The target is large ribosomal subunit protein uL13 from Pseudomonadota.

Target sequence: MQQQTTKSYYESPKKWYAVDAKGKTLGRIATQIAILLQGKHKPQYTPHTDLGDFVIVYNCSDVACNSTDKLYYRHSGRIGSLKQRTFAEQMAVSPEKVVTLAVRRMLKRGPLGNKMITKLKCYRGAHPHEAQMPIEIDLEKGKQLAEIINDSTNR

Starting nanobody, numbered sequentially like the target: QVQLQESGGGLVQPGGSLRLSCAASGSISSRNPMGWYRQTPGNQRELVATIYGSGYDGYADSLKGRFTISRENAENTVYLQMNSLKPEDTAIYYCKYRKPGLTEEDYDYWGQGTQVTVSS

The two are predicted to dock like this:
């Protein structure tokens, strides 16, 4: 009799996904990226384990946002000095961080969430992960993420 | 199943050009990447270039500017234009198509390869 353990599910290979951020609404894609990082798209999902995949987000400089009144904070070189930026200012400095922070707020704080966010790789323009041959997905309005992934992996 | 057939290899003098073709047949998705790799005897296959049906491409750093990859989705064919060829480019060139799995291992399909020889 073959013994079934949860270890066999946790050892499934991690995938690399690539998302073109150009023209995509920030909040919408951030929700779906968070699902990928958490592994909620997998049938073996459990909330206490890191089953998530790697996600590359490229062309972050071209991401769209419905709300531009967000404030972004940065530390100055002095302890206790906090500065803020508008969305437009943060996009000019680091669109990668705009995307990363949007995704970060959708992950739980703590060691597991901190590990999940490390699998997110954001780039202003092109990404350098050619050798990974990531699964290209188009995060479209109105489609469930499972349907999008199935179209990309079973077609 | 997916089958890949490379063509266009041959003997060329330094500084010359060749255009490789890779025709794919079977269950092909334009969303899945295709690419070119090359291998010299005694060495591992190394990446040359990749391309998606969207036109998004990438190249090994040492080959930028000399090689151009392109993809014709209607014919499931990928091309590699190789210019300014050097003796170091002598290798067997392989076409690759990757079919990703959701929770399974990705499945890589390879062609049989086409020889490129750059010598006077």
């Amino acid at each position: 009799m073959q013994q079934q353990t949860t270890k066999s599910y946790y050892e499934s290979p991690k995938k690399w996904y690539a998302v073109d951020a150009k023209g995509k609404t920030l909040g919408r894609i951030a929700t779906q990226i968070a699902i990928l990082l958490q592994g909620k798209h997998k049938p073996q999902y459990t909330p206490h384990t890191d089953l998530g995949d790697f996600v590359i987000v490229y062309n972050c400089s071209d991401v769209a946002c419905n709300s531009t009144d967000k404030l972004y904070y940065r530390h100055s070189g002095r302890i206790g000095s906090l500065k803020q930026r508008t969305f437009a200012e943060q996009m000019a400095v680091s669109p990668e961080k705009v995307v990363t922070l949007a995704v970060r707020r959708m992950l739980k704080r703590g060691p597991l969430g901190n590990k999940m966010i490390t699998k997110l790789k954001c780039y202003r323009g092109a990404h350098p992960h050619e050798a990974q041959m990531p699964i290209e997905i188009d995060l479209e309005k109105g489609k469930q993420l499972a349907e999008i992934i199935n179209d990309s992996t079973n077609r | 199943q997916v089958q890949l057939q490379e063509s266009g290899g041959g003997l060329v003098q330094p500084g010359g050009s060749l255009r490789l073709s890779c025709a794919a047949s079977g269950s092909i998705s334009s969303r899945n990447p295709m690419g070119w790799y090359r291998q010299t005897p005694g060495n591992q296959r190394e990446l040359v270039a990749t391309i998606y049906g969207s036109g998004y491409d990438g190249y090994a750093d040492s080959l930028k500017g000399r090689f151009t990859i392109s993809r014709e989705n209607a014919e499931n064919t990928v091309y590699l234009q190789m210019n300014s060829l050097k003796p170091e480019d002598t290798a067997i060139y392989y076409c690759k198509y990757r079919k990703p799995g959701l929770t399974e291992e990705d499945y890589d399909y390879w062609g049989q390869g086409t020889q490129v020889t750059v010598s006077s």

Nothing here is measured in a lab: all structures and outcomes are computed predictions.

The first mutant is Arg31→Tyr + Tyr52→His + Lys99→Glu. In the binder, CDR1's Arg31 sits near the like-charged target Lys143, and CDR3's Lys99 grazes target Thr153 and Arg155. CDR2's Tyr52 rests on target Pro134 and Glu136, hydrogen-bonding to the Pro134 backbone. Predicted engagement of the target wanes sharply, and no reliable pose emerges. Losing the tyrosine's bond may contribute, but the swaps can't be separated.

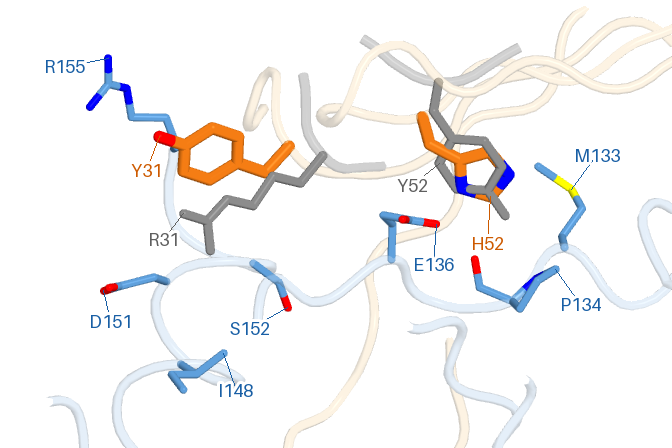
Arg31→Tyr + Tyr52→His near target Pro134, Glu136 and Asp151, with old side chains gray, new ones orange and target residues blue. The close-ups each come from a single predicted structure, whose polar contacts are dashed; some don't hold up in repeat predictions, and the text doesn't count them.

Leu102→Arg changes a CDR3 residue that only brushes target Lys15, Tyr17, His41, Ile149 and Thr153. Introducing it greatly decreases predicted affinity, leaving the binder's placement uncertain. Perhaps the loop, as it stands, can't accommodate a long, charged side chain.

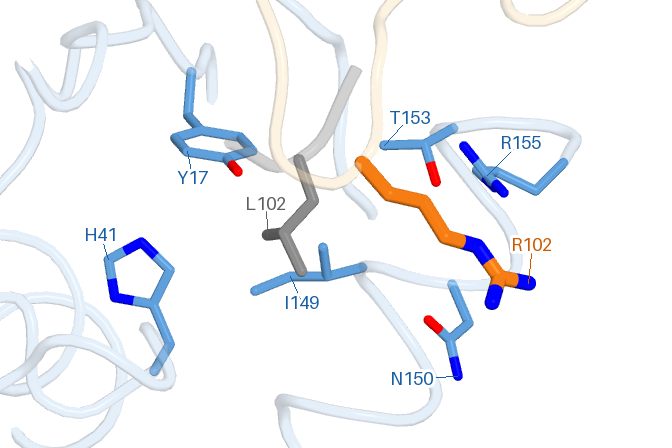
Leu102→Arg with target Tyr17, His41, Ile149 and Asn150.

Arg98→Phe replaces a CDR3 arginine that hydrogen-bonds to the backbone of target Gln132 and lies against Met133. Versus the running best, this is probably a much weaker binder. The model can't dock it convincingly, plausibly because a phenyl ring has no way to donate that bond.

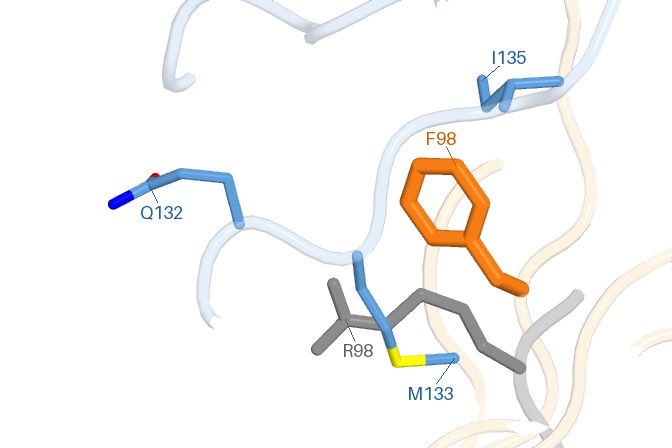
Arg98→Phe beside target Gln132, Met133 and Ile135.

Ser29→Ala removes the hydroxyl from a CDR1 residue touching target Arg155. Modelled engagement falls steeply, with no dependable pose. The hydroxyl may help shape the loop, but its target contact hardly explains so large an effect.

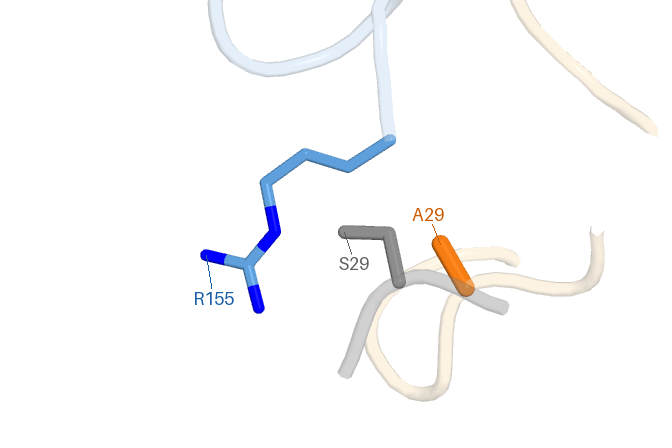
Ser29→Ala next to target Arg155.

Pro33→Glu alters a CDR1 proline nestled against target Met133. The swap greatly lowers expected affinity, and the complex is poorly defined. A carboxylate is likely a poor partner for the greasy methionine, and the loop also loses proline's rigidity.

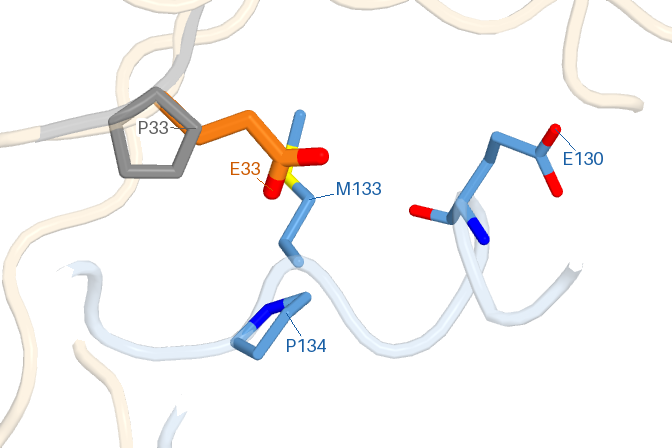
Pro33→Glu, overlaid on the earlier pose, with target Glu130, Met133 and Pro134.

Tyr52→Trp + Glu104→Trp changes the tyrosine bonded to target Pro134 and a CDR3 glutamate whose backbone bonds to target Lys15. This mutant is predicted to bind far more weakly than the running best, which is still the starting nanobody. With no trustworthy pose to inspect, crowding by either indole is only a guess.

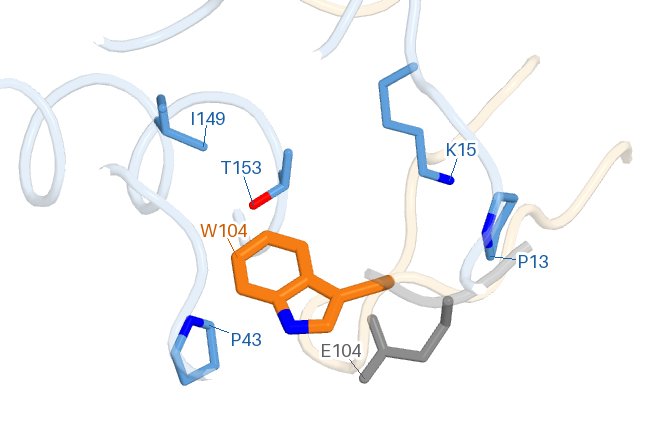
Glu104→Trp, overlaid on the earlier pose, with target Pro13, Lys15 and Pro43.

Pro100→Phe + Leu102→Arg + Thr103→Tyr rewrites the middle of CDR3. There, Pro100 contacts target Ile135 and Thr153, Leu102 makes only glancing contacts, and Thr103 leans on target Lys42. Predicted engagement intensifies, and this becomes the running best.

Binder Phe100 keeps the proline's partners and adds target Pro134, Arg102 hydrogen-bonds to target Asn150, and Tyr103 lies on target Pro43. Elsewhere, binder Arg31 gains a bond to the backbone of target Asp151, while binder Tyr52 and Tyr56 give up some packing. Aromatic rings pair well with prolines, which may explain the gain. Since Leu102→Arg hurts on its own, its effect apparently depends on its neighbours.

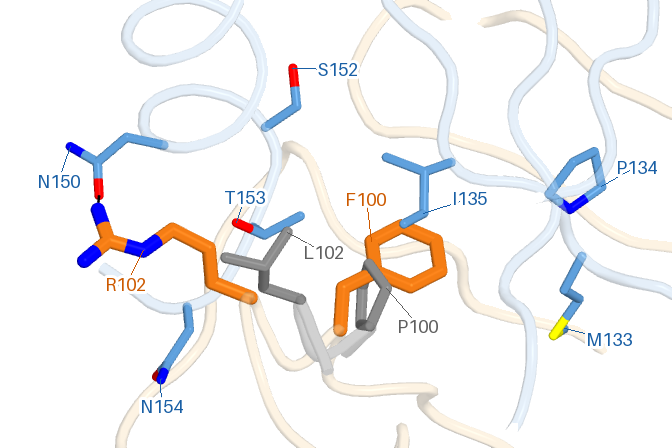
Pro100→Phe + Leu102→Arg among target Pro134, Ile135, Asn150 and Thr153.

Tyr52→Ile + Tyr56→Phe changes two CDR2 tyrosines: the first bonds to target Pro134, while the second touches target Tyr58 and bonds to His127. Introducing the pair cuts computed affinity drastically, and the binder finds no clear seat. Both hydroxyls are gone, so lost hydrogen bonding is a reasonable suspect, though neither swap is isolated.

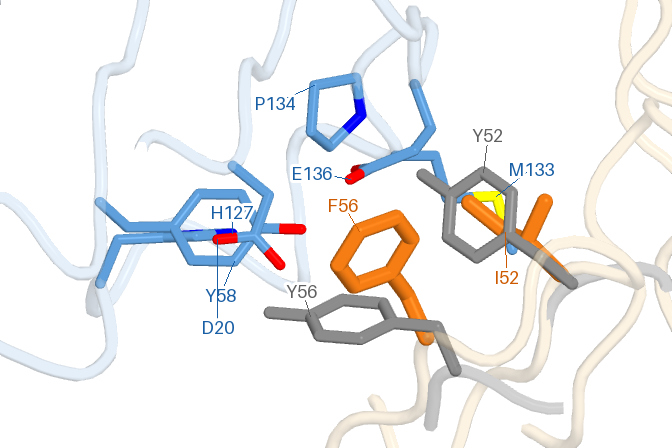
Tyr52→Ile + Tyr56→Phe, overlaid on the earlier pose, with target Tyr58, His127 and Pro134.

In Met34→Ala + Arg102→Thr + Tyr103→Val, the CDR1 methionine only skims target Met133, while the two CDR3 residues contact target Asn150 and Pro43. Versus the running best, this is probably a far weaker binder, and its pose is unresolved. The shorter CDR3 side chains may not reach their partners, and the methionine may support the nanobody's own core.

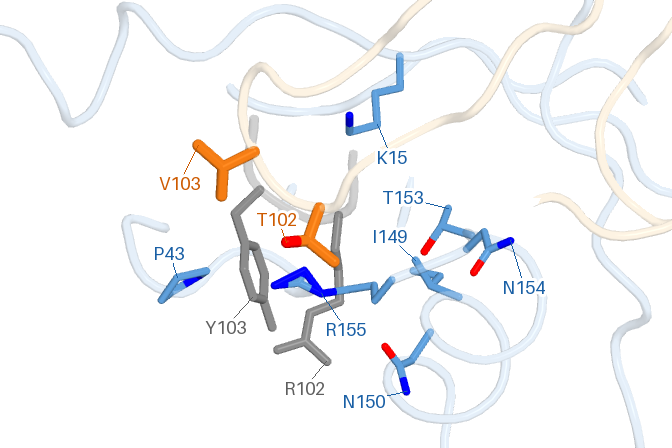
Arg102→Thr + Tyr103→Val with target Pro43, Ile149 and Asn150.

Gly101→His adds a side chain where the CDR3 backbone bonds to target Lys15. Modelled engagement strengthens, so the swap is carried forward. His101 keeps that bond and adds one to the backbone of target Arg155. Binder Lys99 and Phe100 pick up contacts with target Asn154, and Arg102 bonds to the backbone of target Thr153. The loop seems to hold the target's C-terminal tail more fully.

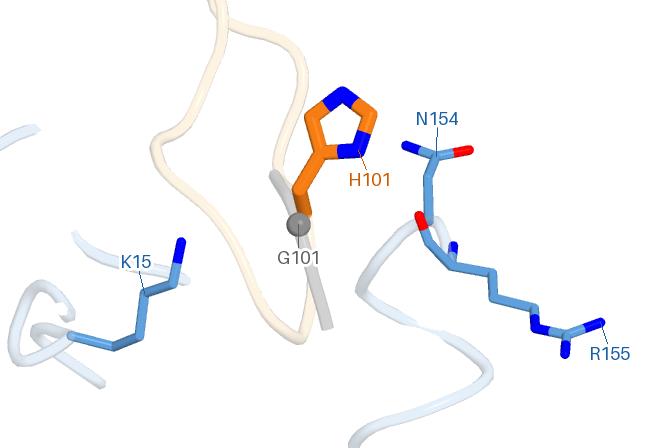
Gly101→His with target Lys15, Asn154 and Arg155.

Asp106→Gln replaces the CDR3 aspartate that forms a salt bridge with target Lys15. Introducing it greatly decreases predicted affinity, and no credible pose remains. Glutamine can hydrogen-bond but is neutral, which suggests that the charge matters here.

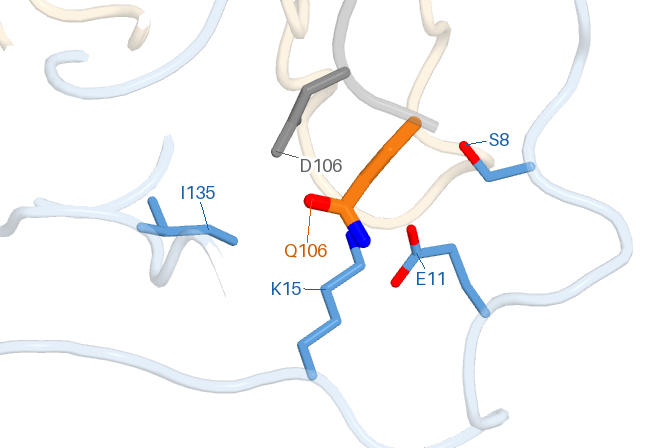
Asp106→Gln near target Ser8, Glu11 and Lys15.

Glu105→Gln neutralizes the neighbouring binder residue, which rests against target Pro13. This is probably as good a binder as the running best, and the swap isn't kept. Gln105 only grazes target Pro13 and Lys15, so neither the charge nor snug packing seems essential at this position.

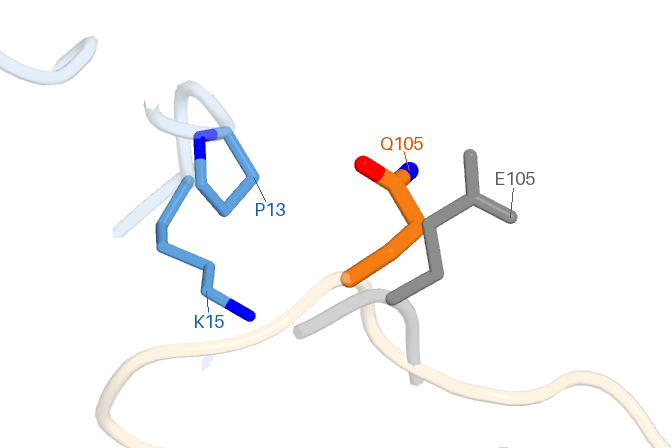
Glu105→Gln beside target Pro13 and Lys15.

Phe100→Thr shrinks a binder residue that now covers target Met133, Pro134, Ile135 and Thr153 and bonds through its backbone to Asn154. Predicted engagement wanes, so phenylalanine stays. Thr100 retains target Ile135, Thr153 and backbone pairing with Asn154, but loses Met133 and Pro134. Binder Arg31 also shifts from target Asp151 to Glu136. Threonine is likely too small to cover this hydrophobic stretch.

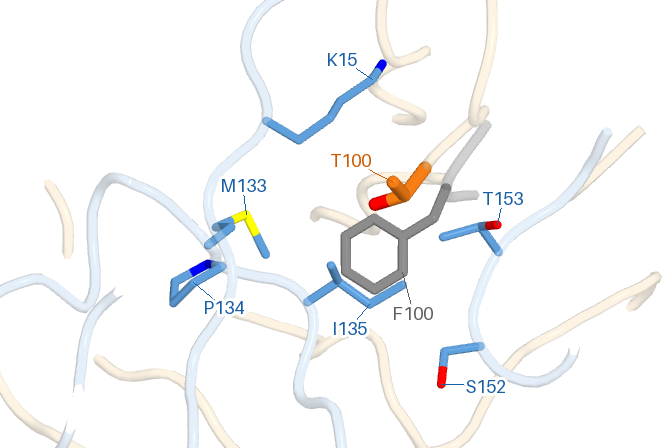
Phe100→Thr with target Met133, Pro134, Ile135 and Thr153.

Lys99→Ser + His101→Ser changes a CDR3 lysine lying against target Asn154 and the histidine bonded to target Lys15 and Arg155. Introducing both increases predicted affinity, giving a new running best.

Binder Ser99 hardly contacts target Asn154, while Ser101 keeps the backbone bond to target Lys15 and sits against Arg155. Binder Asn32 now bonds to target Asn154, and Phe100 pairs backbones with target Arg155, although Arg102 loses its bonds to the tail's backbone. Smaller side chains may let the tail settle differently, and removing a positive charge near target Arg155 could help. Neither swap can be credited alone.

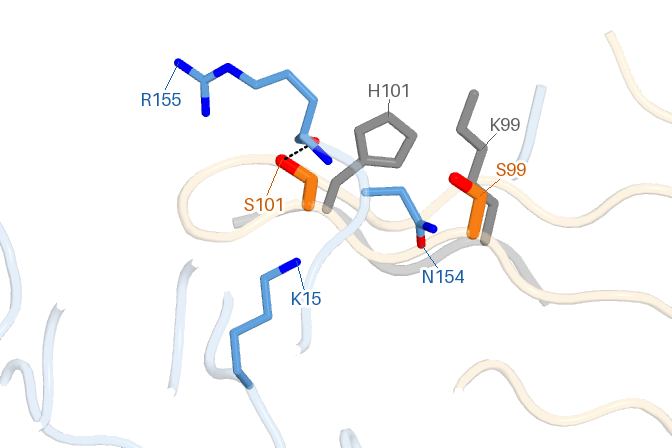
Lys99→Ser + His101→Ser with target Lys15, Asn154 and Arg155.

Gly58→Tyr + Asp106→Tyr puts rings at a CDR2 glycine just touching target Glu130 and at the aspartate paired with target Lys15. Versus the running best, this is probably a much weaker binder, with no settled pose. Losing the salt bridge could be enough, though bulk at binder position 58 may also hurt.

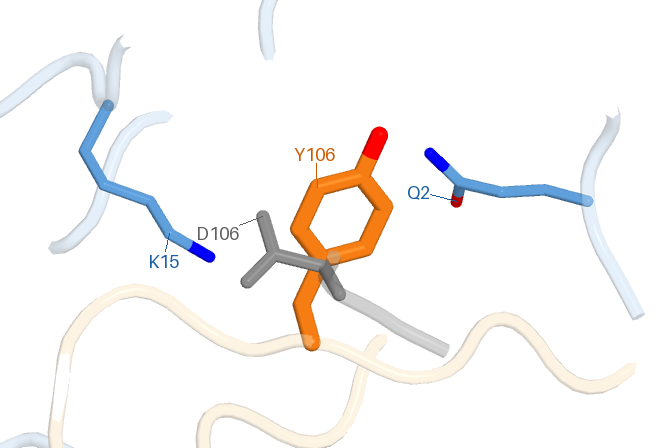
Asp106→Tyr, overlaid on the earlier pose, with target Gln2 and Lys15.

Arg31→Asn + Arg102→Leu + Asp106→Pro spans CDR1 and CDR3. Binder Arg31 bonds to target Asp151 and Ser152, Arg102 contacts target Ile149, Asn150 and Thr153, and Asp106 pairs with target Lys15. Computed engagement drops steeply, and the binder can't be placed with confidence. The missing aspartate is again a suspect, but so are the lost arginine contacts and proline's constraint on the backbone.

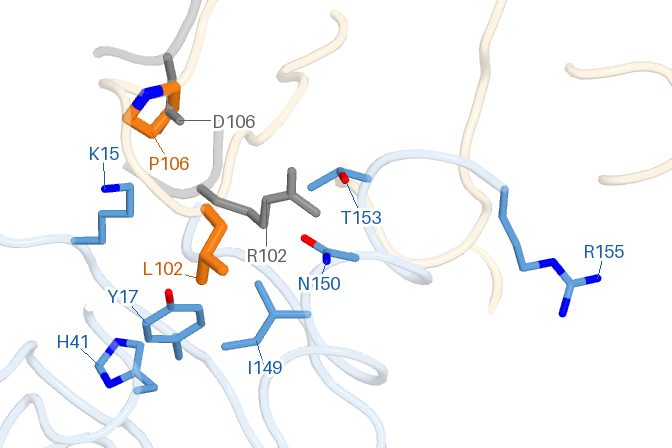
Arg102→Leu + Asp106→Pro with target Lys15, Ile149, Asn150 and Thr153.

The best design overall carries Lys99→Ser + Pro100→Phe + Gly101→Ser + Leu102→Arg + Thr103→Tyr. It is predicted to bind far better than the start, with a confidently modelled interface.

Its sequence: QVQLQESGGGLVQPGGSLRLSCAASGSISSRNPMGWYRQTPGNQRELVATIYGSGYDGYADSLKGRFTISRENAENTVYLQMNSLKPEDTAIYYCKYRSFSRYEEDYDYWGQGTQVTVSS

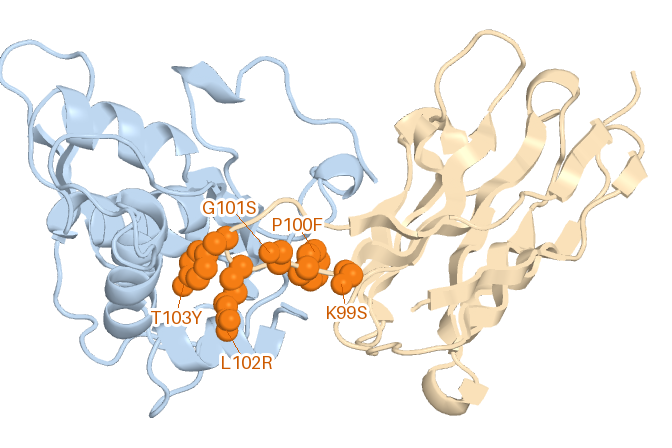
The whole final complex, with the target pale blue, the binder pale orange and side chains that differ from the start as orange spheres.

The predictions favor a binder that covers the target's Glu130 to Glu136 stretch while holding its Lys15 and C-terminal tail. On the binder, Pro33, Thr50, Lys96 and Arg98 surround target Met133, framework Leu47 covers target Glu130 and Ala131, and a large hydrophobic ring at 100 suits target Pro134 and Ile135. Hydrogen-bond donors appear to belong at binder Tyr52, Tyr56 and Arg98, and a negative charge at 106. Along the tail, the favored binder combination is small polar residues at 99 and 101 with arginines at 31 and 102, the latter alongside Phe100 and Tyr103.

Binder position 105 tolerates a neutral amide. The predictions argue against replacing binder Asp106 or the CDR2 tyrosines at 52 and 56, shrinking Phe100, or putting glutamate at 33, phenylalanine at 98 or alanine at 29.